A glutamate in a helix of bacterial 4-oxalocrotonate tautomerase sits amid the site addressed here, between a short loop and a run of further charged residues. The binder is an antibody Fv. All structures and binding effects below are model predictions and should not be taken for experimental results.

Target: MPHVVVKMFPGRTQEQKEELSEKITQAVMESIGAEERTISIAVEEIPREDWDRLVYQPEIMGKAETLLKKPGY

Starting Fv: VH: EVQLVESGGGLVQPKGSLKLSCAASGFTFSSYYMNWVRQAPGKGLEWVARIATKSRSYATYYADSVKDRFTISRDDSQSMLYLQMNNLKTEDTAMYYCVRRTQRTSGGIPVYYFDYWGQGTLVTVSA VL: DIQMTQSTSSLSASLGDRVTISCRASQDIYGNLNWYQQKPDGTVKVLIYYASILASGVPSRFSGSGSGTDYSLTISNLEQEDIATYFCQQIKGTAYTFGGGTKLEIK

H: and L: mark the binder's heavy and light chains, each numbered sequentially, and unprefixed residues belong to the target. The glutamate is Glu15, and the loop spans Pro10 to Thr13. Each mutant is compared with the parent sequence, the best design up to that point.

## Mutant 1

What follows from swapping L:Asn32 to His in CDR-L1?

The swap is predicted to be helpful and is carried forward. Histidine keeps asparagine's hydrogen bond to the Gly11 backbone and also rests against Thr13, so the ring probably adds fit without sacrificing polarity. Elsewhere, H:Tyr33 and H:Arg56 gain contact with Glu15.

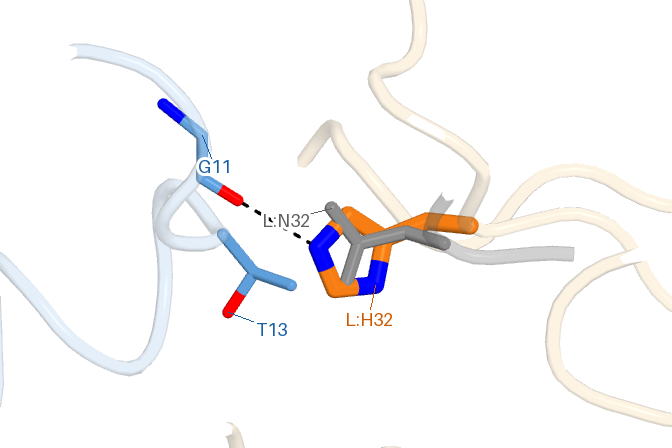
L:Asn32 to His beside Gly11 and Thr13, with the old side chain gray, the new one orange and target residues blue. Each close-up shows one of several predicted models, with close polar atoms joined by dashes; a bond that most other predictions lack is treated as absent in the text.

## Mutant 2

How does H:Ile109 to Tyr in CDR-H3 fare alongside L:Lys92 to Thr in CDR-L3?

This mutant ranks worse. Tyrosine packs against and hydrogen-bonds to Arg12, which isoleucine only grazed. Threonine keeps the backbone hydrogen bond with Gln14 and removes a positive charge near Lys17, but gives up lysine's packing on Arg12. Several heavy-chain contacts with Glu15 also vanish, perhaps outweighing the gains.

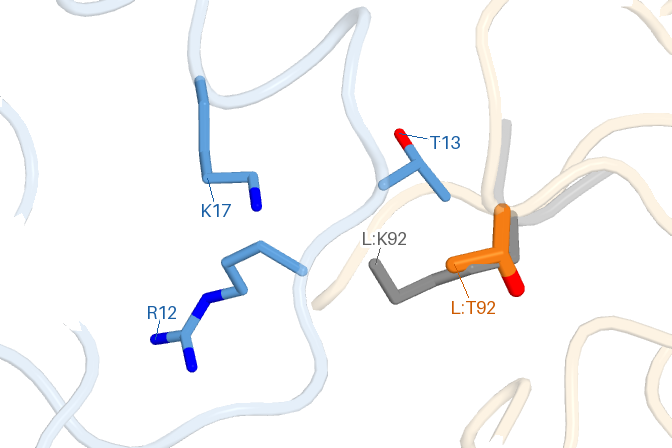
L:Lys92 to Thr, with Arg12, Thr13 and Lys17.

## Mutant 3

What happens with H:Arg56 to His in CDR-H2 plus L:Lys92 to Glu?

The modelled interaction gets much weaker, and no reliable pose emerges. The arginine formed salt bridges with Glu15 and Glu22, which a shorter, mostly neutral histidine is unlikely to replace. Glutamate might seem suited to nearby Lys17, but its own effect cannot be separated.

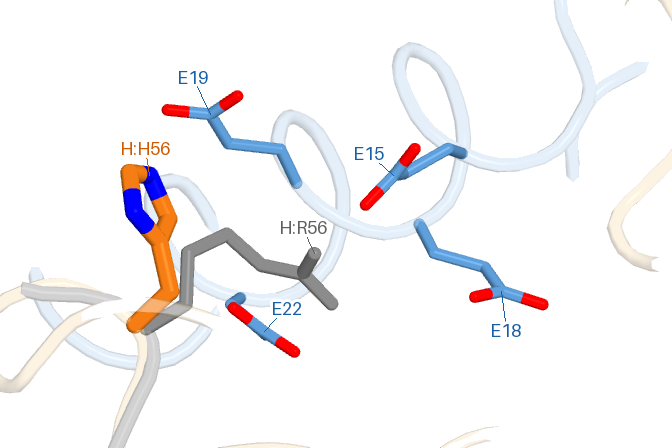
H:Arg56 to His laid onto the parent's pose, with Glu15, Glu18, Glu19 and Glu22.

## Mutant 4

What comes of pairing H:Arg101 to Lys in CDR-H3 with L:Tyr96 to Pro in CDR-L3?

The pair scores far below the parent sequence and cannot be placed with confidence. Both original residues engage Glu15, arginine by a salt bridge and tyrosine by a hydrogen bond. Lysine retains the charge, whereas proline has no hydroxyl and may distort the loop.

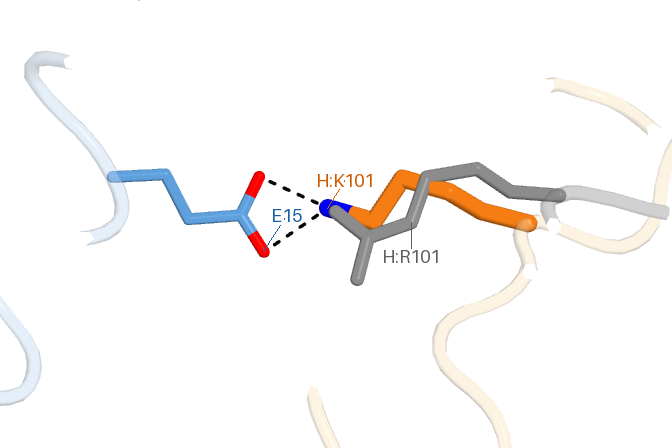
H:Arg101 to Lys, with Glu15.

## Mutant 5

What does L:Tyr30 to Trp do in CDR-L1?

It is predicted to be harmful. Tryptophan covers Pro10 and Gly11 just as tyrosine did, so the bigger ring finds no new partner. Framework residue H:Tyr61 loses touch with Glu15, though the contacts offer no clear explanation.

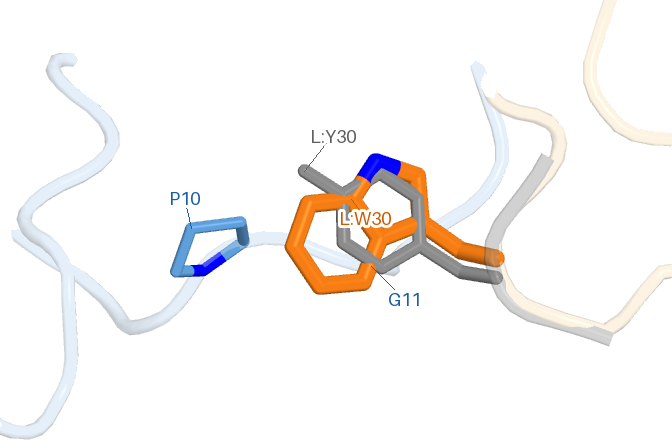
L:Tyr30 to Trp, with Pro10 and Gly11.

## Mutant 6

How does the interface respond to L:His32 to Thr?

The mutant ranks far worse, leaving its pose uncertain. Histidine and asparagine both hydrogen-bond to the Gly11 backbone. Threonine is polar too, but probably too short to do so or to reach Thr13.

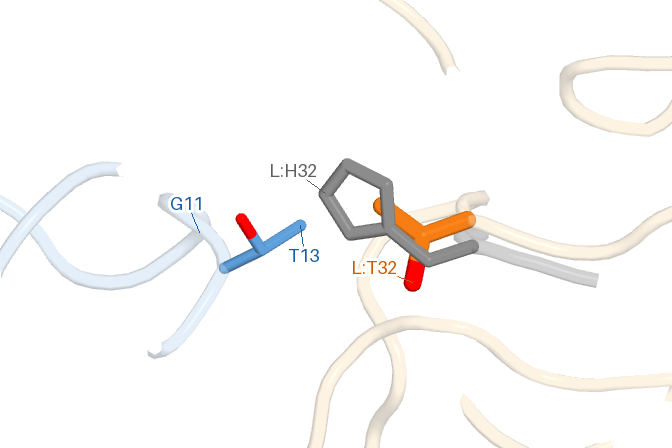
L:His32 to Thr, with Gly11 and Thr13.

## Mutant 7

What if H:Arg101 to Lys comes with L:Ile91 to Val in CDR-L3?

The combination is predicted to be harmless, with no real gain, so the parent sequence stays. Lysine preserves the salt bridge to Glu15, and valine, like isoleucine, only brushes Thr13. This points to the proline as the likelier problem in mutant 4.

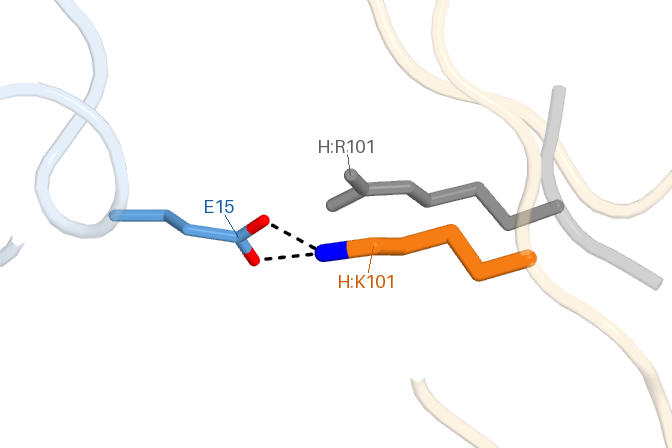
H:Arg101 to Lys, with Glu15.

## Mutant 8

Where do H:Arg56 to Lys and H:Ile109 to Leu leave the design?

It is predicted to bind more weakly. Leucine settles against Arg12, while lysine pairs with Glu19 and Glu22 instead of Glu15 and Glu22. H:Arg50 in CDR-H2 also loses its salt bridge to Glu15. Thinner coverage of that glutamate is a plausible cause, though neither swap is isolated.

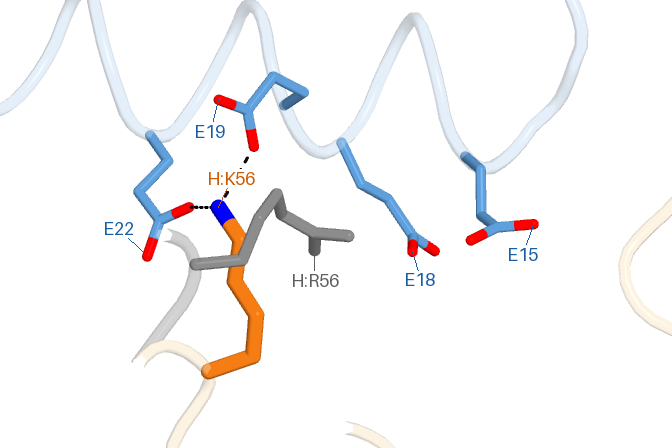
H:Arg56 to Lys, with Glu15, Glu18, Glu19 and Glu22.

## Mutant 9

What is the effect of H:Tyr33 to Gly in CDR-H1 with L:Tyr96 to Phe?

Together they are predicted to be very harmful, and no dependable pose is found. Glycine removes a ring that lay against Glu15, and phenylalanine lacks the hydroxyl that bonded to it. Either loss could matter.

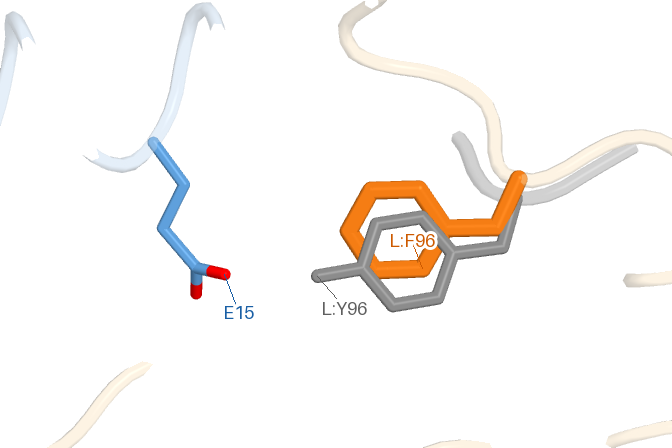
L:Tyr96 to Phe, with Glu15.

## Mutant 10

How do L:Tyr30 to Met and L:Tyr96 to Leu perform?

They score far below the parent sequence, with the binding geometry unresolved. Flexible methionine replaces the flat ring over Pro10 and Gly11, and leucine cannot hydrogen-bond to Glu15. The latter loss may be the thread shared with mutants 4 and 9.

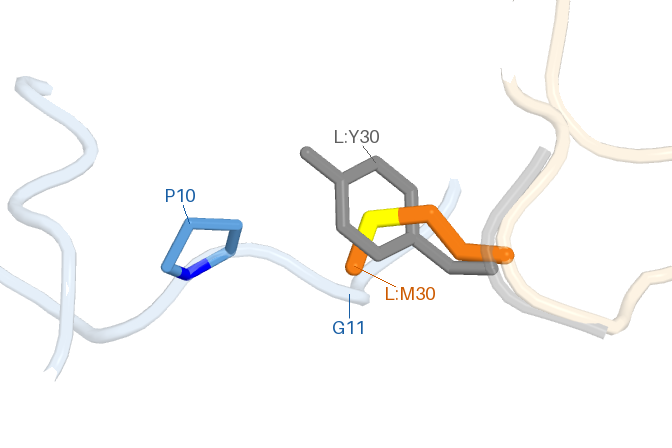
L:Tyr30 to Met, with Pro10 and Gly11.

## Mutant 11

What results from H:Pro110 to Ile in CDR-H3 with L:Lys92 to Tyr?

The modelled interaction gets stronger, and both swaps join the parent sequence. Isoleucine trades proline's packing on Gln16 for a backbone hydrogen bond to it. Tyrosine keeps the backbone bond with Gln14, removes the like charge near Lys17 and spreads across Gly11, Arg12 and Thr13. Threonine and glutamate also removed that charge, so broader packing may be the difference, although the partner swaps differ too.

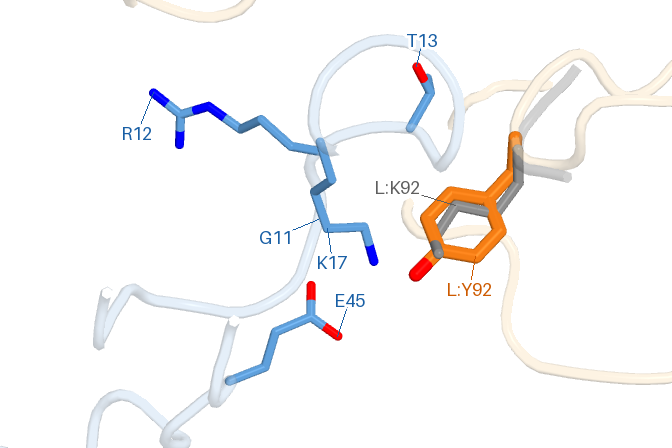
L:Lys92 to Tyr, with Gly11, Arg12, Thr13, Lys17 and Glu45.

## Mutant 12

What about H:Gly108 to Asp and H:Ile109 to Leu, neighbors in CDR-H3?

This mutant is predicted to bind more tightly and becomes the parent sequence. Aspartate keeps glycine's backbone hydrogen bond to Arg12 and adds a salt bridge, while leucine packs on Arg12 as isoleucine did in the parent. L:Tyr92 also gains a hydrogen bond to Lys17. The new charge pair is a likely contributor, but is not tested alone.

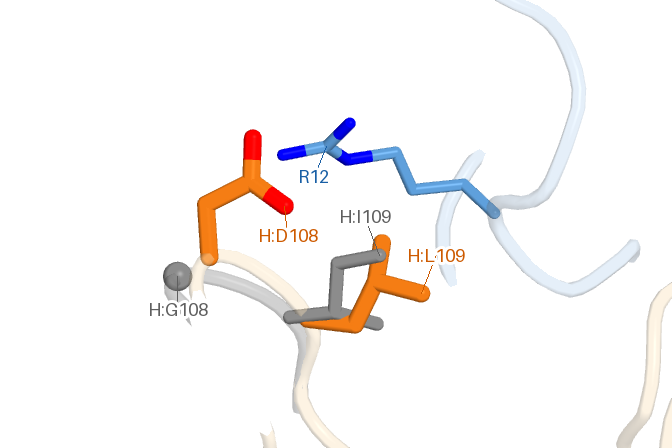
H:Gly108 to Asp and H:Ile109 to Leu, with Arg12.

## Mutant 13

How does H:Arg56 to His behave in the company of L:Ile91 to Tyr?

The design ranks much worse. Histidine hydrogen-bonds to Glu19 and lies against it, but the salt bridges to Glu15 and Glu22 are gone, and H:Tyr61 lets go of Glu15 and Glu18. The new tyrosine packs on Thr13. As in mutant 3, losing positive charge beside the acidic helix seems costly.

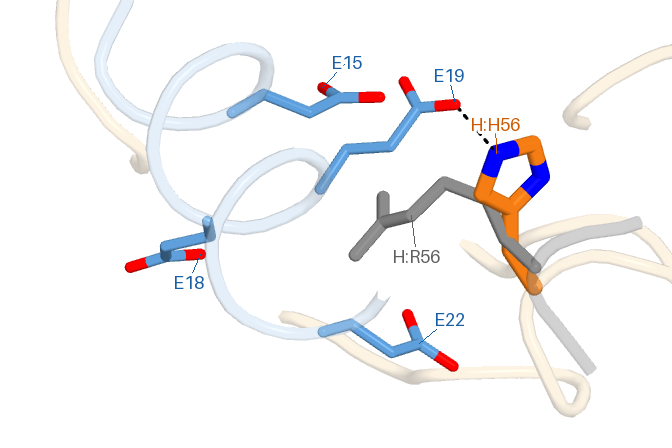
H:Arg56 to His, with Glu15, Glu18, Glu19 and Glu22.

## Mutant 14

What do H:Arg50 to Leu and H:Asp108 to Thr bring about?

The modelled interaction weakens sharply. Leucine makes no lasting target contact where arginine paired with Glu15, and threonine keeps only the backbone bond to Arg12. Each swap thus removes a salt bridge, and the hydrogen bond from L:Tyr96 to Glu15 disappears as well.

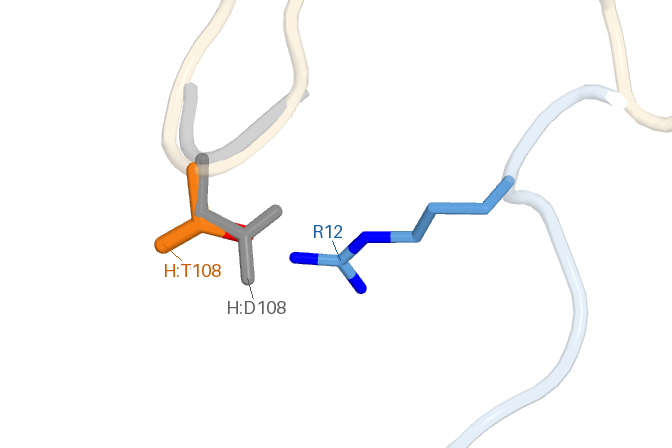
H:Asp108 to Thr, with Arg12.

## Mutant 15

What follows from H:Tyr33 to Phe with L:Tyr96 to Leu?

This pair scores far below the parent sequence. By now both tyrosines hydrogen-bond to Glu15. Phenylalanine keeps only the packing, leucine has no stable contact, and H:Arg56 exchanges its Glu15 salt bridge for one with Glu19. An enclosed carboxylate probably needs polar partners to make up for lost water.

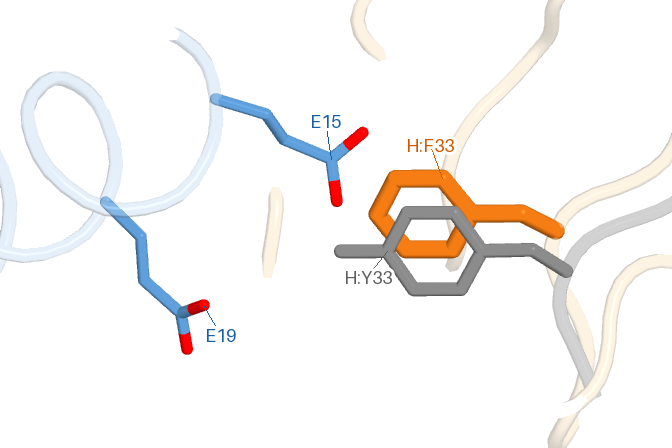
H:Tyr33 to Phe, with Glu15 and Glu19.

## What the predictions favor

The best design is mutant 12, which carries L:His32, L:Tyr92, H:Asp108, H:Leu109 and H:Ile110. It ranks far better than the start, with moderate confidence in its modelled interface.

Final Fv: VH: EVQLVESGGGLVQPKGSLKLSCAASGFTFSSYYMNWVRQAPGKGLEWVARIATKSRSYATYYADSVKDRFTISRDDSQSMLYLQMNNLKTEDTAMYYCVRRTQRTSGDLIVYYFDYWGQGTLVTVSA VL: DIQMTQSTSSLSASLGDRVTISCRASQDIYGHLNWYQQKPDGTVKVLIYYASILASGVPSRFSGSGSGTDYSLTISNLEQEDIATYFCQQIYGTAYTFGGGTKLEIK

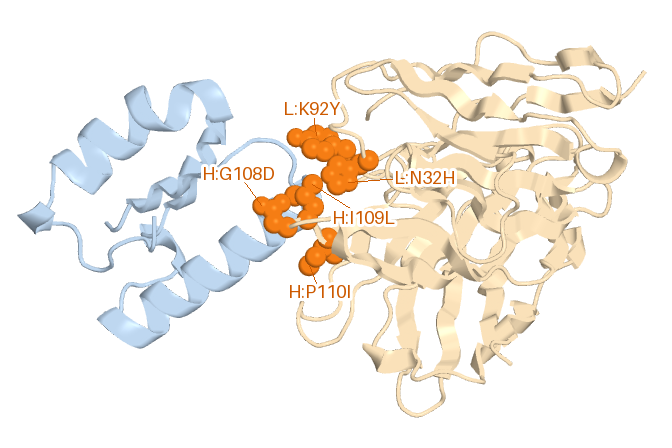
The final complex, with the target pale blue, the binder pale orange and side chains that differ from the start as orange spheres.

The predictions favor surrounding Glu15 with positive charges and hydroxyls: arginine at H:50 and H:56, arginine or lysine at H:101, and tyrosine at H:33 and L:96. Arginine at H:56 also reaches Glu22. Arg12 calls for the opposite charge, supplied by aspartate at H:108, with an aliphatic neighbor at H:109.

Along the target's loop, the preferred side chains are rings: tyrosine at L:30 over Pro10 and Gly11, histidine at L:32 bonding to the Gly11 backbone, and tyrosine at L:92 spanning Arg12 to Gln14 and reaching Lys17.

Avoid threonine at L:32 and tryptophan at L:30, each unfavorable on its own. The evidence around Glu15 comes from paired swaps, but it consistently argues against stripping the charges and hydroxyls that face this residue.